An arginine on a helix of Transmembrane and TPR repeat-containing protein 2 marks the site where an antibody Fv meets this target. All structures and binding effects here are computational predictions, and none has been measured.

Target sequence: MPMLLLAIFVARLEDLKAFSPYPAALMNLGAILHLNGRLQKAEANYLRALQLKPDDIITQSNLRKLWNIMEKQGLKTSKT

Starting antibody: VH: QVQLTESGPGLVAPSQSLSITCTVSGFSRPSLGDHWVRQPPGKGLEWLVVIWDDDDKNYNSALKSRLSISKDNSKSQVFLKMNSLQTDDTAMYYCAREYLMDYWGQGTTLTVSS VL: DIELTQSPATLSVTPGDSVSLSCRASQSVHFAVHWYQQKSHESPRLLIKYADSLESGIPSRFSGSGSGTDFTLSINSVETEDFGMYFCQQTRSSPRTFGGGTKLEIK

Numbering is sequential along each chain. That arginine, target R64, forms salt bridges with heavy-chain D53, D54 and D56, while the light chain reaches across target L47, P54 and W67. Each design is made from and compared with the incumbent, the best design so far.

What do light-chain A32V and Y50R do together? Prediction: the design ranks lower. In CDR-L1, valine rests against target W67 as alanine did. In CDR-L2, arginine gains a salt bridge to target D55 and a hydrogen bond to the P54 backbone but gives up tyrosine's contacts with Q60. Either mutation could be responsible.

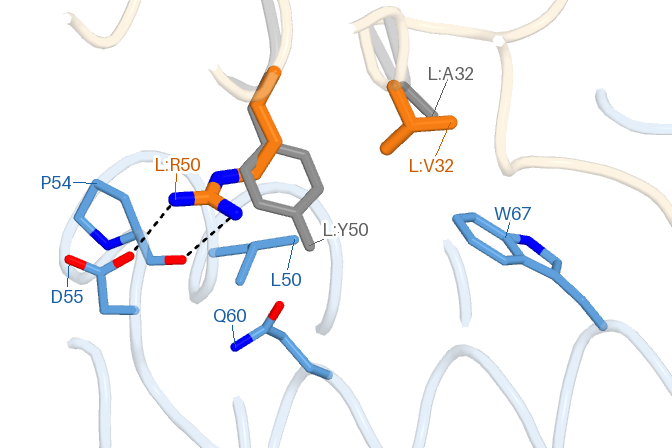
Light-chain Y50R and A32V near target L50, P54, D55, Q60 and W67, with old side chains gray, new ones orange and target residues blue. In every panel, a dashed line is a polar contact in that particular model; the text follows the consensus of the predictions, so the two can differ.

How does light-chain S93Y fare in CDR-L3? Prediction: it ranks higher and becomes the incumbent. Serine's hydrogen bond to target E71 gives way to tyrosine packing against that residue, and light-chain R92 gains a hydrogen bond to the target L75 backbone. The ring may help by covering more surface.

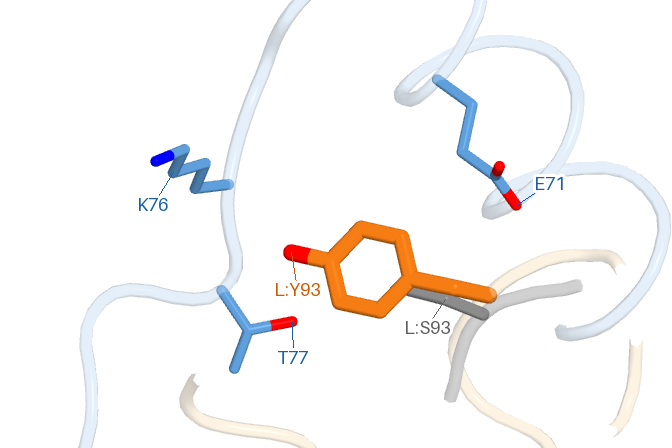
Light-chain S93Y with target E71, K76 and T77.

What if light-chain Y50R is paired with R92V? Prediction: the design ranks far lower, and no reliable binding arrangement emerges. R92 had formed salt bridges with target E43 and E71, which valine cannot do. That is a plausible cause, but Y50's ring disappears too.

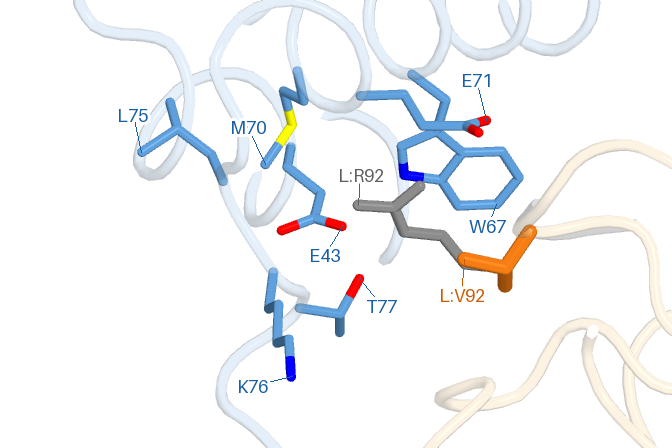
Light-chain R92V overlaid on the earlier pose, near target E43, W67 and E71.

What follows from heavy-chain D54I in CDR-H2? Prediction: computed affinity falls sharply, and the antibody's placement becomes uncertain. Isoleucine cannot replace aspartate's salt bridge to target R64, and a hydrophobic group probably suits this charged patch poorly.

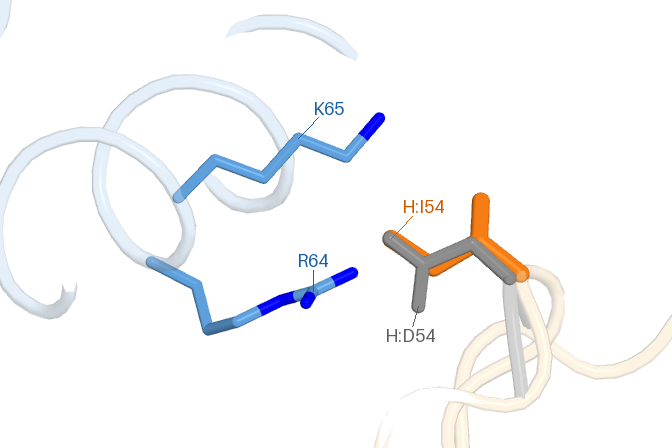
Heavy-chain D54I overlaid on the earlier pose, beside target R64 and K65.

What does light-chain A32F do? Prediction: the design ranks much lower, with no dependable model of the complex. Alanine's methyl group already meets target W67, so there may be no room for a phenyl ring.

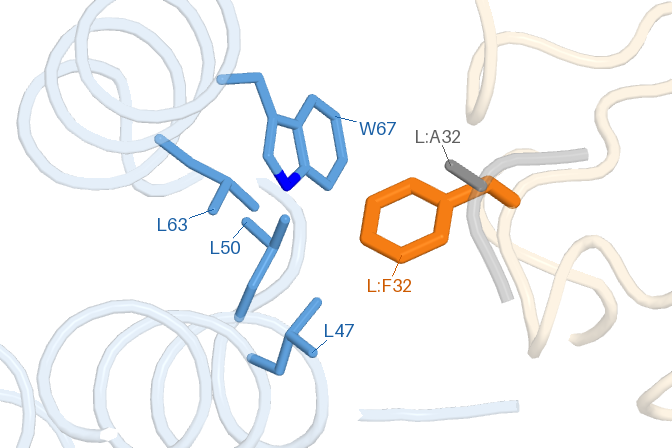
Light-chain A32F among target L47, L50, L63 and W67.

How do heavy-chain Y99F and light-chain S53V fare? Prediction: modelled binding is stronger, and both are carried forward. Lacking the hydroxyl, CDR-H3 residue 99 adds target L63 and W67 to its packing against Q60 and R64. In CDR-L2, valine touches target Q51 as well as P54. Better nonpolar packing is a likely explanation, though the credit cannot be divided.

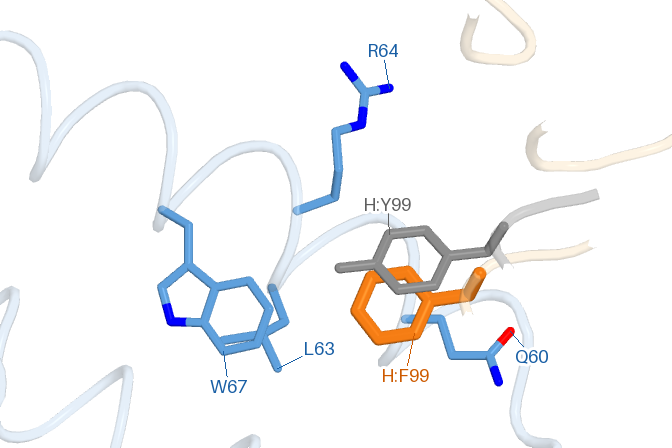
Heavy-chain Y99F with target Q60, L63, R64 and W67.

What happens with light-chain Y50S? Prediction: this mutation is expected to weaken binding greatly. The backbone hydrogen bond to target Q51 survives, but packing against L47, L50 and P54 vanishes. Serine appears too small to cover this hydrophobic patch.

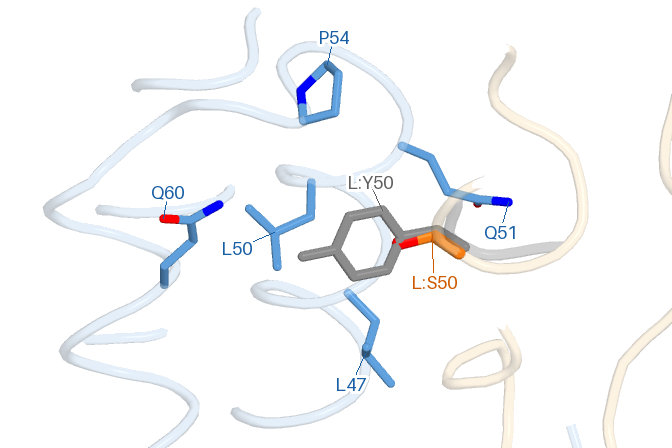
Light-chain Y50S with target L47, L50, Q51 and P54.

What comes of light-chain F31I with S94T? Prediction: computed affinity rises, and this design becomes the incumbent. In CDR-L1, isoleucine reaches target L47 as well as Q51, which phenylalanine already touched. In CDR-L3, threonine keeps the backbone hydrogen bond to target E71 and adds one from its side chain. Either branched residue may supply the gain.

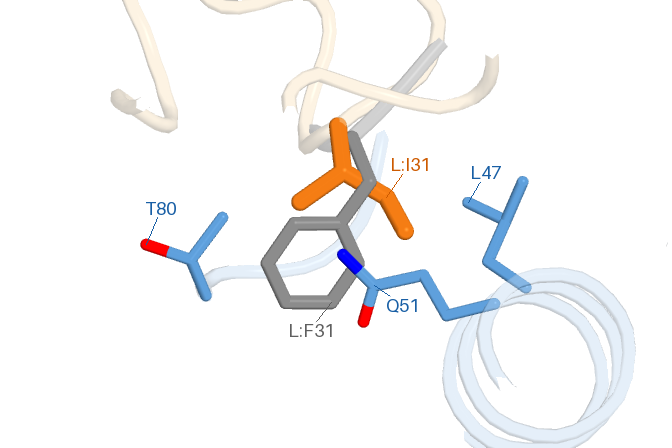
Light-chain F31I near target L47, Q51 and T80.

What about heavy-chain F99L with light-chain Y93V? Prediction: the pair is expected to diminish binding. Leucine retains target Q60 and R64 but loses L63 and W67. Valine makes no lasting contact, whereas the incumbent's Y93 hydrogen-bonds to the target T77 backbone. Both smaller side chains seem to lack reach.

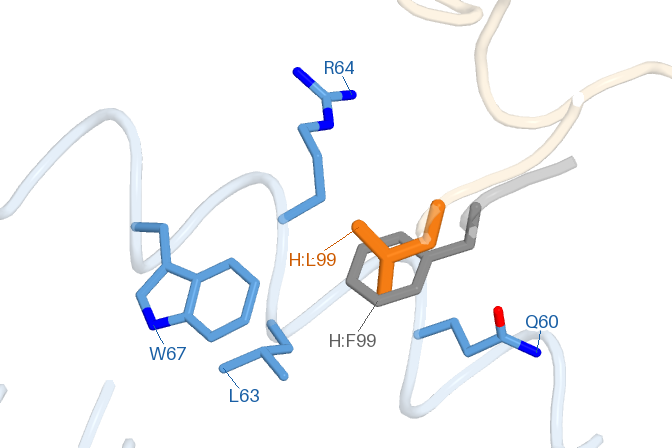
Heavy-chain F99L with target Q60, L63, R64 and W67.

Where do the light-chain reversions I31F and Y93S lead? Prediction: the design ranks lower. Phenylalanine misses target L47, and serine only grazes E71, without the hydrogen bond to the T77 backbone. Light-chain T94, still present, does not make up for the combined change.

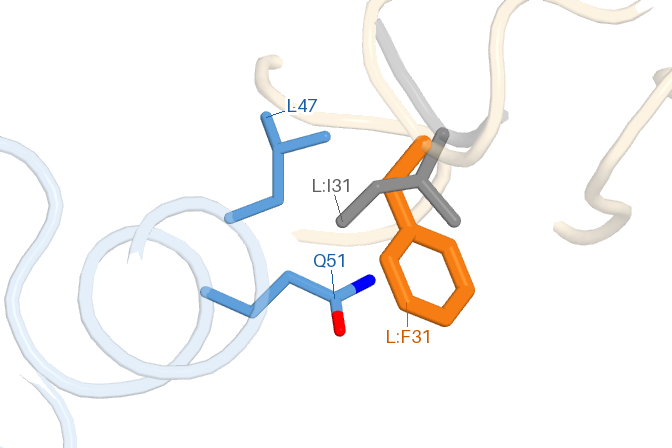
Light-chain I31F beside target L47 and Q51.

What is the effect of light-chain H30V in CDR-L1? Prediction: modelled binding is weaker. Valine still lies against target L47 and T77, but histidine also touched S78 and T80 and hydrogen-bonded to S78. A longer, polar side chain seems better suited to this target loop.

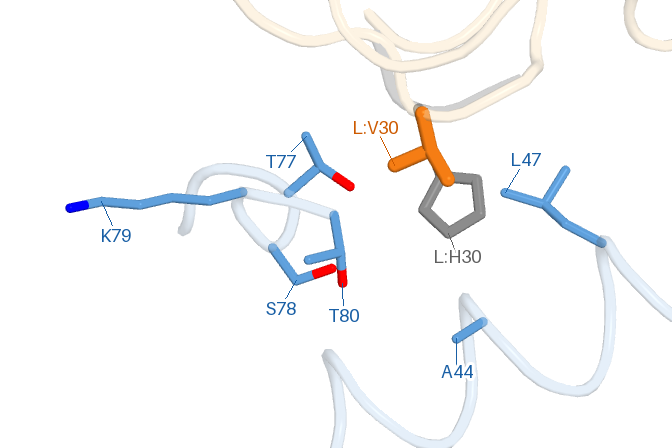
Light-chain H30V with target L47, T77, S78 and T80.

How do heavy-chain W52Y and light-chain V53A compare? Prediction: the ranking is essentially unchanged, so the incumbent stays. In CDR-H2, tyrosine lies against target R64 as tryptophan did. Alanine only brushes target Q51 and P54, while light-chain Y50 and D52 gain packing on Q51, perhaps compensating.

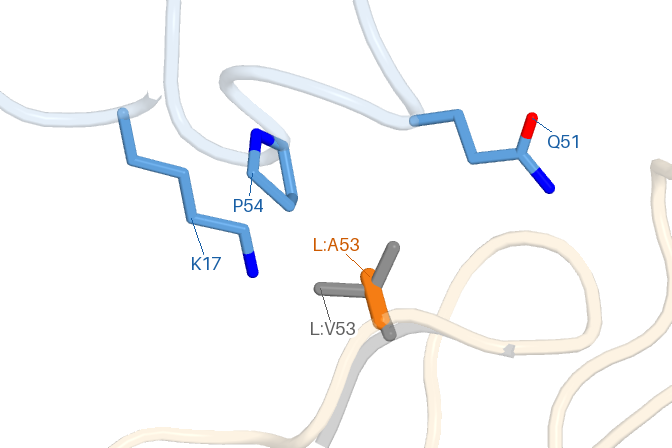
Light-chain V53A near target Q51 and P54.

What if heavy-chain F99L accompanies light-chain R92Y? Prediction: computed affinity falls steeply, and the antibody sits differently on the target. Leucine now meets target N36 and R38, and tyrosine meets M3, H34, L35 and I69. Losing R92's salt bridge to target E43 may help unseat the antibody, although F99L could contribute.

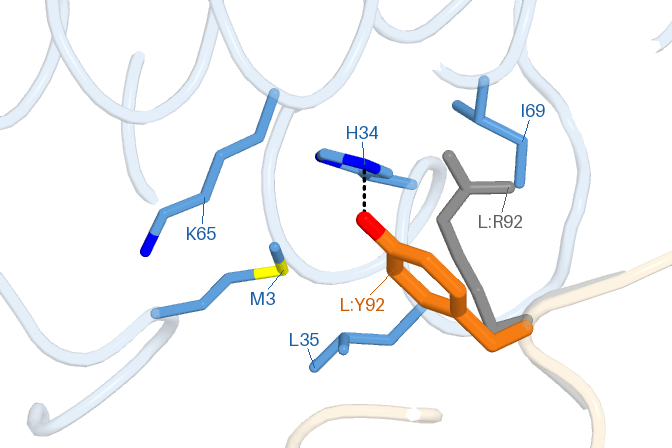
Light-chain R92Y with the old binder overlaid on the new pose, near target M3, H34, L35 and I69.

What do heavy-chain R29W and N58L bring? Prediction: modelled binding is about the same, and neither is kept. In CDR-H1, arginine only skimmed target I57, and tryptophan finds no stable partner. In CDR-H2, leucine drops asparagine's hydrogen bond to target N68. These positions appear peripheral.

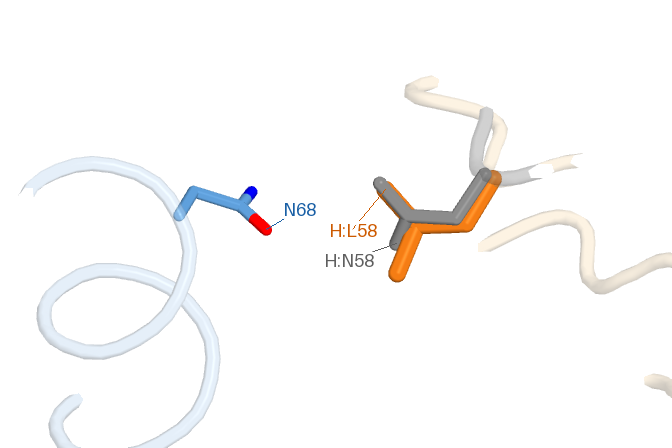
Heavy-chain N58L beside target N68.

How does heavy-chain D54E fare? Prediction: it ranks level with the incumbent, which stays. Glutamate preserves the salt bridge to target R64 and also reaches K65, with no net gain. Set beside D54I, this suggests that negative charge matters more here than length.

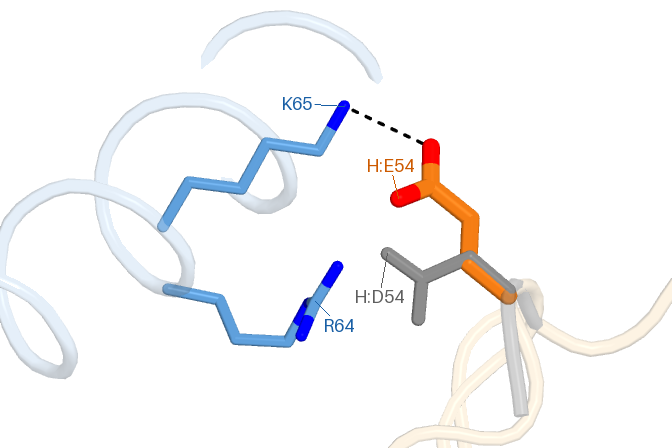
Heavy-chain D54E with target R64 and K65.

What results from heavy-chain D56T with light-chain R92H? Prediction: the design ranks far lower, and its position on the target is unresolved. D56 had paired with target R64 and hydrogen-bonded to N68, while R92 paired with E43. Neutral threonine and mostly uncharged histidine are unlikely to sustain those salt bridges, and either loss could matter.

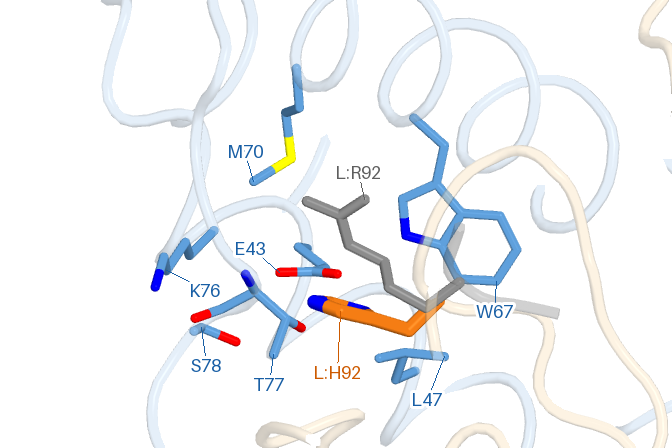
Light-chain R92H overlaid on the earlier pose, near target E43, W67, M70 and T77.

What do light-chain Y50W and R96N do? Prediction: they are expected to weaken binding. Tryptophan keeps tyrosine's contacts and adds target L63 and W67, while heavy-chain F99 loses L63. In CDR-L3, asparagine lacks arginine's faint contact with target W67. The larger ring may crowd F99, but the contacts do not settle the cause.

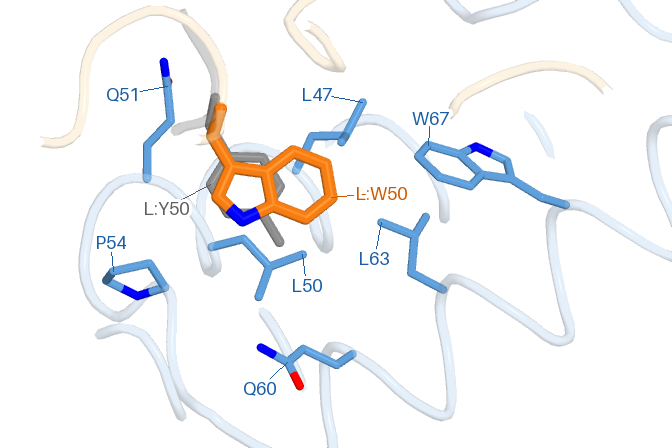
Light-chain Y50W with target L47, L50, P54, L63 and W67.

The best design overall carries heavy-chain Y99F and light-chain F31I, S53V, S93Y and S94T. It ranks far higher than the start, and its interface is predicted with confidence.

Final antibody: VH: QVQLTESGPGLVAPSQSLSITCTVSGFSRPSLGDHWVRQPPGKGLEWLVVIWDDDDKNYNSALKSRLSISKDNSKSQVFLKMNSLQTDDTAMYYCAREFLMDYWGQGTTLTVSS VL: DIELTQSPATLSVTPGDSVSLSCRASQSVHIAVHWYQQKSHESPRLLIKYADVLESGIPSRFSGSGSGTDFTLSINSVETEDFGMYFCQQTRYTPRTFGGGTKLEIK

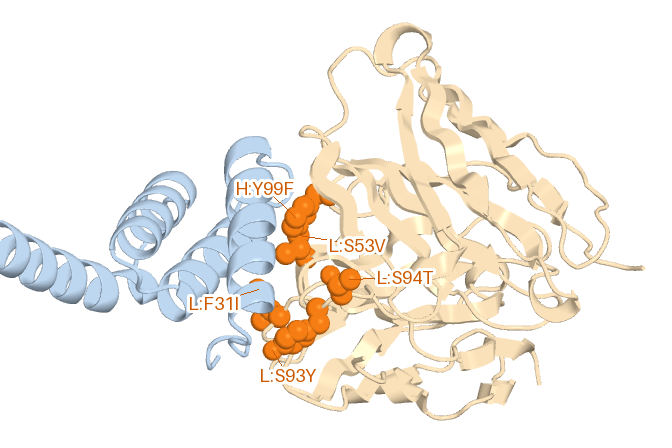
The final complex, with the target pale blue, the antibody pale orange and side chains that differ from the start as orange spheres.

What does this target want? The predictions favor complementary charges at separate points: acidic heavy-chain residues 53, 54 and 56 around target R64, and light-chain R92 facing target E43. The evidence is direct for position 54, where aspartate or glutamate serves, but R92 is only ever replaced alongside another mutation.

Between these points, the predictions favor well-fitted packing: heavy-chain F99 against target L63 and W67, light-chain Y50 over target L47, L50 and P54, light-chain I31 by target L47, and a small light-chain residue 32 against target W67. Toward the target's C-terminus, they favor side chains that can hydrogen-bond, with light-chain H30, Y93 and T94 meeting target S78, T77 and E71 respectively.

The changes to avoid are those that strip out the charged anchors, shrink light-chain Y50 or put a bulky ring at light-chain position 32. Added contacts alone do not ensure stronger predicted binding.